The target was a STAS/SEC14 domain-containing protein from Aeromonas.

Target sequence: MSFDKKHGEFIFNVQEHLVTCELIGPFNEEGMLAWIAQIKTVVNSLDGKRFCALVDHRQHQGVVLSALPHLQDIYGWLAQKNLVAIASLYSAKVLHHIALSCLSLTHPGHIQAFNDPQEAIAWLDAQYQAQ

Starting binder sequence: FPEYMHANSVIYLRRVFRQPEAETKEVLKFHEDMYEEAKAEGDEQDMRLADIHVREIRAHLRRRNQ

Computed backbone of the complex, before any changes:
Amino acid sequence: MSFDKKHGEFIFNVQEHLVTCELIGPFNEEGMLAWIAQIKTVVNSLDGKRFCALVDHRQHQGVVLSALPHLQDIYGWLAQKNLVAIASLYSAKVLHHIALSCLSLTHPGHIQAFNDPQEAIAWLDAQYQAQ
Amino acid sequence: FPEYMHANSVIYLRRVFRQPEAETKEVLKFHEDMYEEAKAEGDEQDMRLADIHVREIRAHLRRRNQ
């Protein structure tokens, strides 16, 4: 079929310098592209101001493999923006562990993984104030 | 890989597969232990995730030895 139904839901909220995004369910390629388009819209609306991101993966169920290159592309796009820090929120200890391992391999130096939302927000505020 | 995977799992496992076999076996043991710990705690989400990683690492080790 040439038409695939979009899978993957996301909820954005912007309050001051904090952009939050909740990811829900599995994402196919169309869902990933829709999420990326919204990322660009939200970030562009900040008019170059410094911001932090909280990405809530607790209800996220993964992505199809064909979507991975799009994820790499949006990371490159974000590297050109005034993104101060990213906190990724996971409920699963396995995901938290592998995220920490991935961070140690030269990915963006201001990204961290958490399982407690209050801890993640506190860390982001600290990162924002330090810059 | 399963149809849907967490992106960090794919990145992580591909890196694990490039390590020497002895190190890959140590990572396998770590995820086997994570599975047993999750099972003892009744944590189904962590059980499923650890199981996916165990299965993928075992499959890699089998291919590596062919």

All structures and binding outcomes here were computed, and none was measured.

With H6R, the binder was predicted to bind far worse than the starting design, which remained the baseline. H6, in the binder's N-terminal loop, had rested against target H60, Q61, G62 and L95, whereas arginine found no stable partner. The hydrogen bond from binder N8 to target Y90 also disappeared. A compact ring probably suited this site better than a long, charged chain.

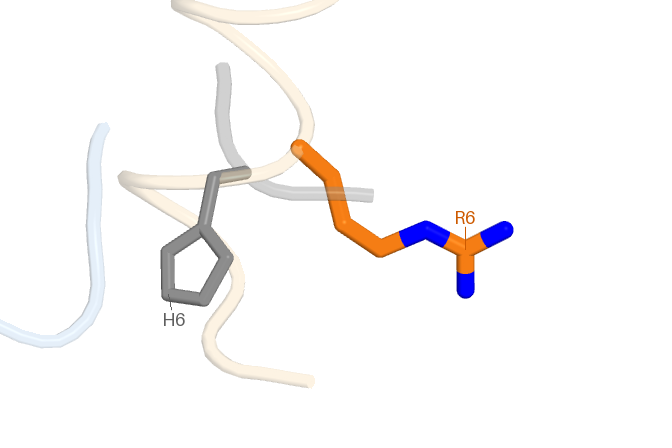
H6R, with the old binder laid onto the new pose, shows the old side chain in gray and the new in orange, with no target residue near enough to appear in the blue used for the target. Dashes in these pictures mark polar contacts in a single prediction; the text follows the consensus of the predictions, so the two can differ.

In the modelled complex, R15M was an affinity-neutral change, and it was not kept. R15, in binder helix 1, had lain against target L105, while methionine only grazed S101 and L105. The positive charge here therefore seemed dispensable.

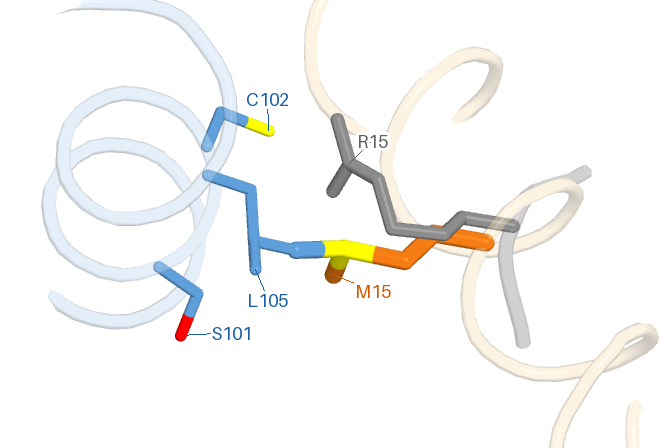
R15M is shown with target S101, C102 and L105.

N8M was predicted to favor complex formation, and this variant became the baseline. The asparagine in helix 1 had hydrogen-bonded to target Y90 and touched I98. Methionine gave up that bond but reached across I98, C102 and L103. Burying a flexible, nonpolar side chain among these hydrophobic residues plausibly more than repaid the loss.

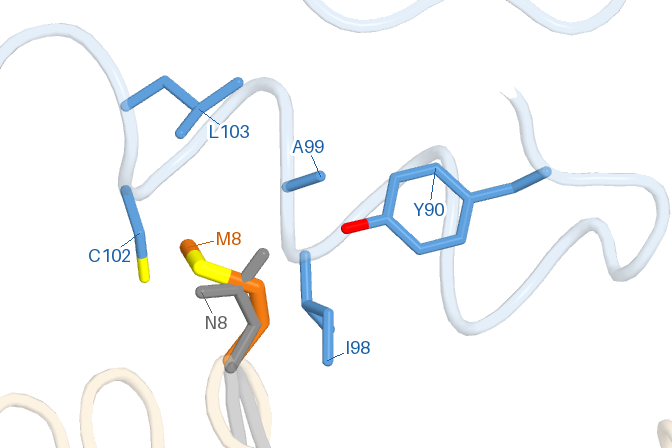
N8M is shown with target Y90, I98, A99, C102 and L103.

For variant V10T, predicted affinity was far lower than the baseline's. V10 in helix 1 had packed against target L68, but threonine held no lasting contact, and the binder's loop rearranged, with F1 leaving target L65 and Y4 leaving F27 and N28. Threonine is about the size of valine, so the likely problem was a hydroxyl replacing a methyl beside a leucine.

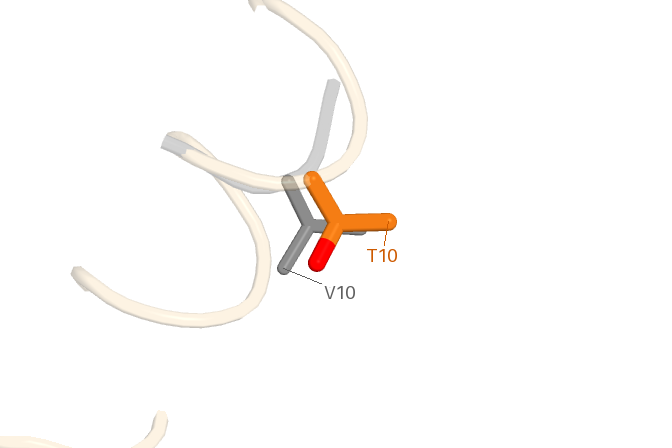
V10T is shown with the old binder laid onto the new pose and no target residue near enough to draw.

Once H6F, H31Q, D46N and H53Q were made, the predicted interaction was severely undermined, and no reliable binding arrangement emerged. In the baseline, H6 met target Q61, G62 and L95, H31 in helix 2 skimmed V94 and I98, and H53 in helix 3 leaned on I98. D46, also in helix 3, hydrogen-bonded to the backbone of target K93 and V94. Neutral asparagine would accept such bonds less strongly than a carboxylate, but no single substitution could be blamed.

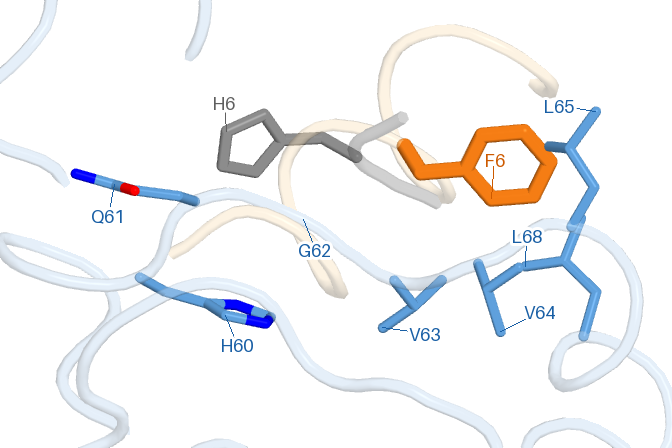
H6F, laid onto the earlier design's pose, is shown with target H60, Q61, G62, V63, V64, L65 and L68.

The computed outcome of E3K with Q45E was positive for binding, and both entered the baseline. In the loop, E3 had made a backbone hydrogen bond with target L65, whereas K3 lay against V64, as lysine's nonpolar stem allows. In helix 3, E45 touched target A92 more lightly than Q45 had. Binder Y4, H6 and V10 picked up contacts with target G62, H60 and L65, respectively. A better-seated loop and helix 1 may explain the gain, though the two substitutions were not separated.

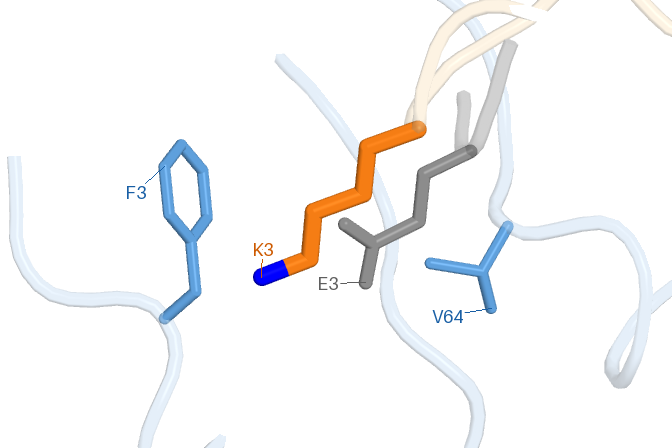
E3K is shown with target F3 and V64.

As for F1L with M34K, the binder ended up binding worse in the prediction. F1, at the start of the loop, had covered target L65, and M34 in helix 2 had rested on K93 and V94. Neither replacement kept a consistent contact. The smaller leucine may have lacked reach, and the new lysine may have been repelled by target K93; either could account for the decline.

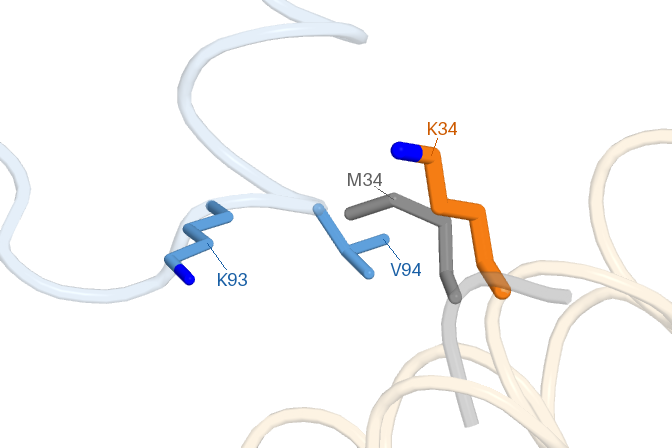
M34K is shown with target K93 and V94.

The combination of K3E, M5F, S9M and A50K was a strongly affinity-reducing change in the model, which could not place the binder with confidence. K3 had contacted target V64, and M5 had paired its backbone with V63. S9 in helix 1 had only brushed target L95 and I98, as A50 in helix 3 had brushed V94. Enlarging these small residues may have crowded the interface, but the loop substitutions could also have contributed.

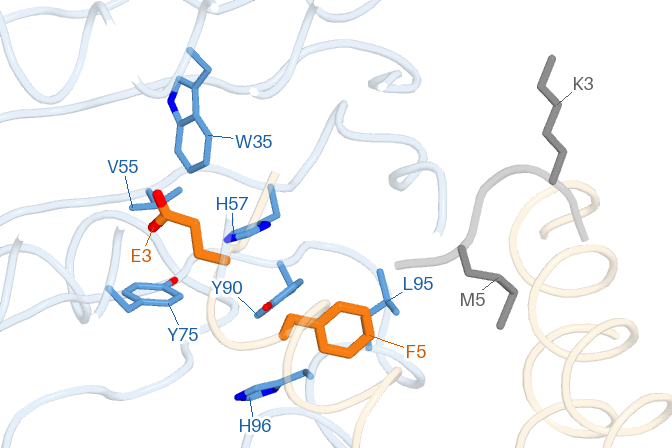
K3E and M5F, laid onto the earlier design's pose, are shown with target W35, V55, H57, Y75, Y90, L95 and H96.

S9L alone was predicted to disfavor complex formation heavily, again leaving no dependable pose. Leucine might seem a natural partner for target L95 and I98, which the serine had just skirted. The result suggested instead that there was little room here, consistent with the preceding variant's methionine. A light contact need not mean an empty pocket.

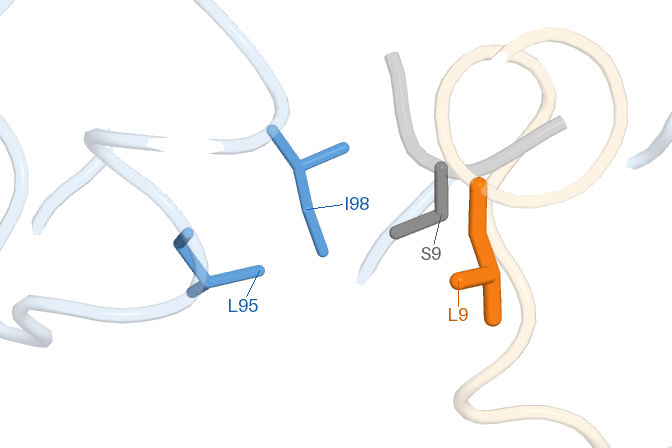
S9L is shown with target L95 and I98.

Variant K3M with M34D had far lower predicted affinity than the baseline, and its placement was uncertain. K3 had lain on target V64, and M34 on K93 and V94. Aspartate might have attracted K93, but it is short and offers little to a valine. Both charged replacements for M34 thus appeared in losing variants, hinting at a need for nonpolar surface, although neither was tested alone.

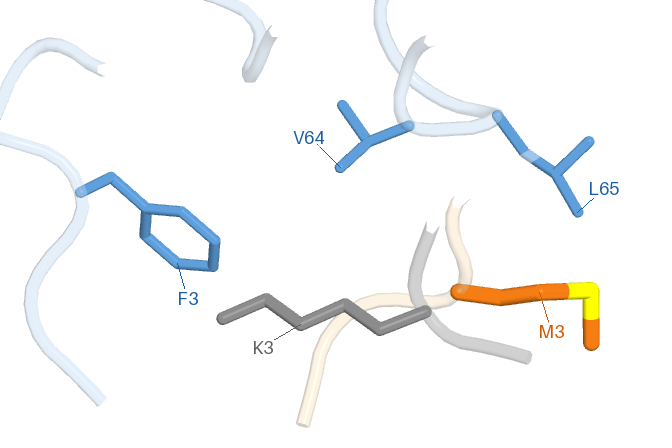
K3M is shown with target F3, V64 and L65.

Once M5W and A7M were introduced, the modelled interaction was weakened. W5 kept the backbone hydrogen bond to target V63 and added packing on L65. M7, in helix 1, pressed against target L68 and L71, which alanine had scarcely reached. Binder M8 lost its contact with target I98, but the contacts did not clearly explain the decline. Adding hydrophobic bulk was not enough.

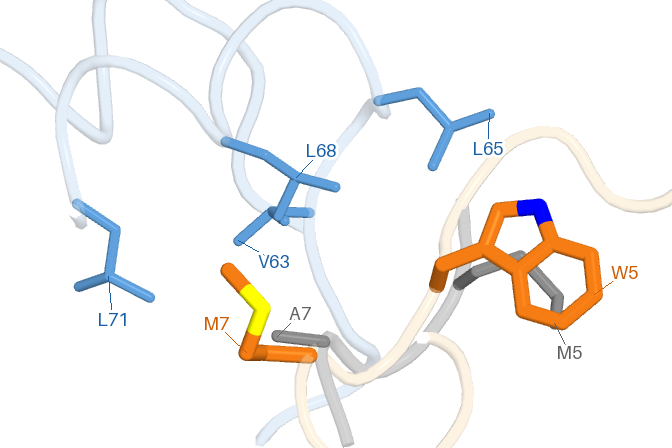
M5W and A7M are shown with target V63, L65, L68 and L71.

Against the baseline, the computed outcome of M5Q, M8S, R15Q and L49H was sharply negative. Q5 retained the backbone bond to target V63, Q15 stayed peripheral like the arginine, and H49 in helix 3 still met V94 and L95. The clearest change was at position 8, where methionine had packed on target I98, A99, C102 and L103, while serine hardly touched the site and made no hydrogen bond to Y90. That loss was a plausible cause, as was putting polar histidine against valine and leucine.

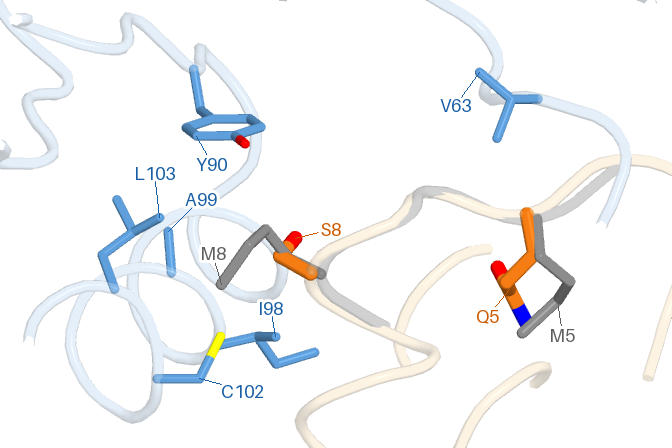
M8S and M5Q are shown with target V63, Y90, I98, A99, C102 and L103.

With K3G and I11E, the binder was expected to bind much worse. Glycine gave up the lysine's packing on target V64 and probably loosened the loop. I11 in helix 1 had lightly touched target C102, whereas glutamate had no regular partner. Binder F1 and V10 both lost target L65. Extra flexibility and a charge near a nonpolar surface were both possible causes.

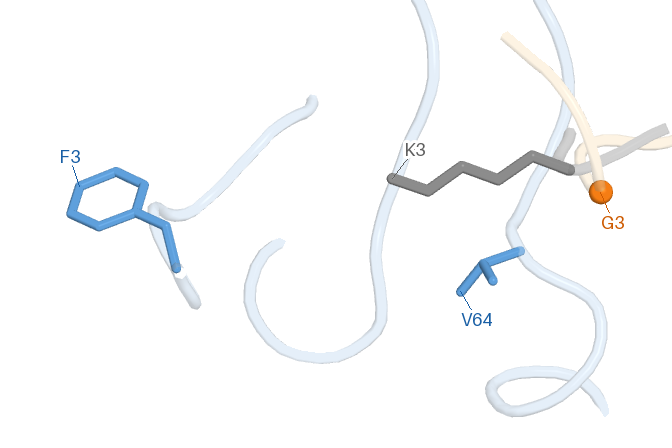
K3G is shown with target F3 and V64.

Together, M8N, E41D, L49Y and A50G were affinity-enhancing in the prediction, and all were carried into the baseline. N8 traded methionine's broad packing for a restored hydrogen bond to target Y90, while keeping C102. D41 in helix 2 lost the glutamate's salt bridge to target K93. Y49 extended the leucine's coverage of V94 and L95 to A92, and G50, like alanine, only grazed V94. Binder H6 also gained a hydrogen bond to the backbone of target H60. The broad tyrosine ring may have helped, but no substitution was isolated, and the gain did not show that asparagine itself beat methionine.

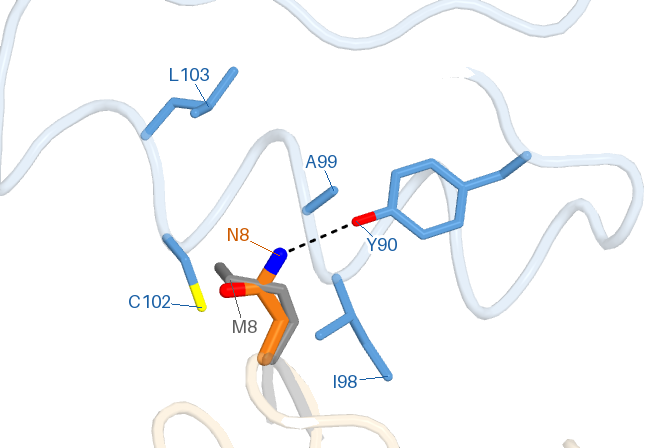
M8N is shown with target Y90, I98, A99, C102 and L103.

Y12N was predicted to work strongly against complex formation, and the binder had no well-defined position on the target. Y12 in helix 1 had packed against target I98 and S101. Asparagine is much shorter and more polar, so this single substitution suggested that the ring's reach and surface were important.

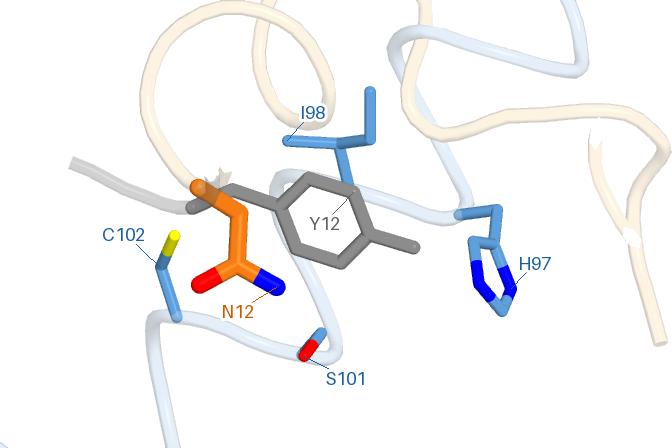
Y12N, laid onto the earlier design's pose, is shown with target H97, I98, S101 and C102.

For variant M5T, H6Q, N8F and Y12H, computed affinity fell far below the baseline's, and the binder shifted on the target. T5 lost the backbone bond to target V63, although Q6 bonded to the backbone of H60, as histidine had, and of G62. F8 exchanged the Y90 hydrogen bond for packing on L68, L71 and A99 alongside C102, and H12 kept I98 but lost S101. Binder F1 and V10 left target L65, and Y4 left F27. The new contacts apparently could not compensate for the displaced loop.

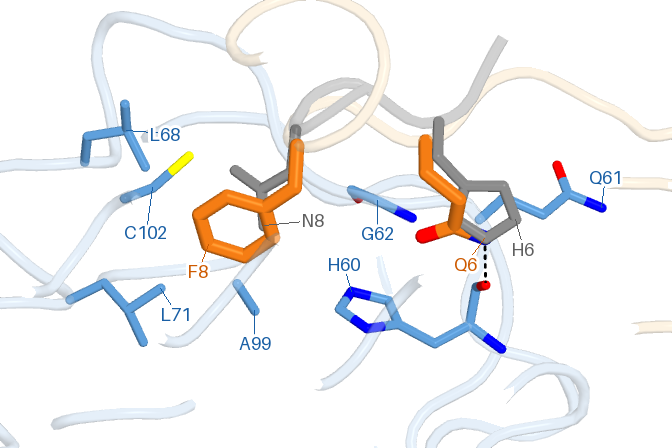
H6Q and N8F, with the old binder laid onto the new pose, are shown with target H60, Q61, G62, L68, L71, A99 and C102.

Once V10F and Y12Q were made, the predicted interaction was greatly diminished, with no trustworthy pose. V10 had fitted against target L65 and L68, where phenylalanine may have been too large. Glutamine removed the ring that had covered target I98 and S101, which, judging from Y12N, might have been damaging enough by itself.

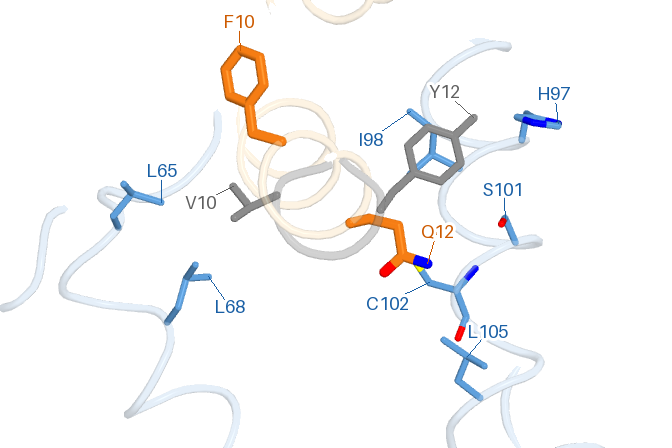
Y12Q and V10F, laid onto the earlier design's pose, are shown with target L65, L68, H97, I98, S101, C102 and L105.

The computed result of Y12N, R14N, D41N and E45Q was strongly negative for binding, and the pose was unresolved. Binder R14 had been marginal to target L65 and L68, as D41 had been to K93, while E45 had hydrogen-bonded to S91 and touched A92. Since Y12N alone had a similar effect, little could be learned about the other substitutions.

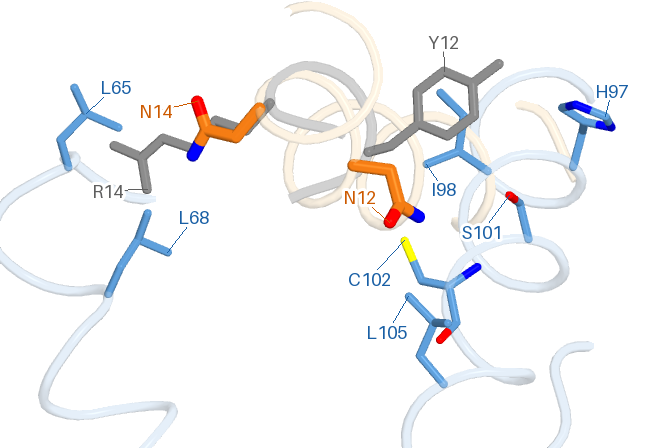
Y12N and R14N, laid onto the earlier design's pose, are shown with target L65, L68, H97, I98, S101, C102 and L105.

The best design overall carried E3K, E41D, Q45E, L49Y and A50G, with position 8 back at asparagine. It had a confidently modelled interface and was predicted to bind far better than the starting design.

Final binder sequence: FPKYMHANSVIYLRRVFRQPEAETKEVLKFHEDMYEEAKADGDEEDMRYGDIHVREIRAHLRRRNQ

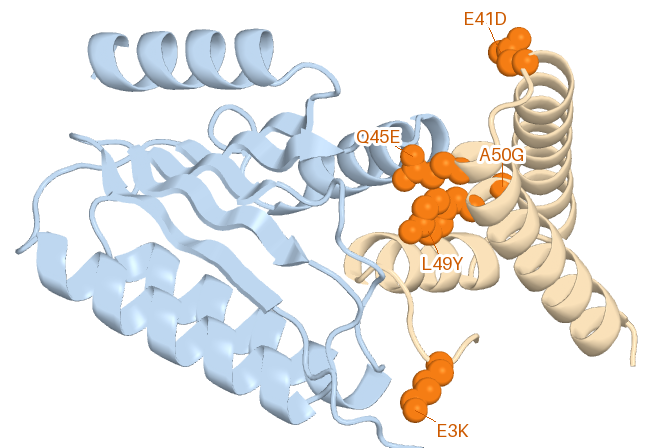
The final complex shows the target in pale blue, the binder in pale orange and the side chains that differ from the start as orange spheres.

The predictions favored a binder loop fitted closely to the target: aromatic F1 on L65, Y4 on P26, F27 and G62 to V64, the backbone of residue 5 paired with V63, and compact H6 beside H60 and L95. In helix 1, single substitutions supported nonpolar valine at position 10 against target L65 and L68, a small residue at 9, and tyrosine at 12 over I98 and S101. Position 8 could either hydrogen-bond to target Y90 through asparagine or pack nearby through methionine, and position 15 tolerated losing its charge.

With evidence only from combined substitutions, the predictions also favored lysine at binder position 3, nonpolar M34 and aromatic Y49 around target V94, E45 near S91, and the D46 carboxylate against the backbone of K93 and V94. The salt bridge to K93 appeared dispensable. The changes to avoid were arginine at 6, bulk at 9, a polar group at 10 and loss of the ring at 12, and probably also a charge at 11 or 34.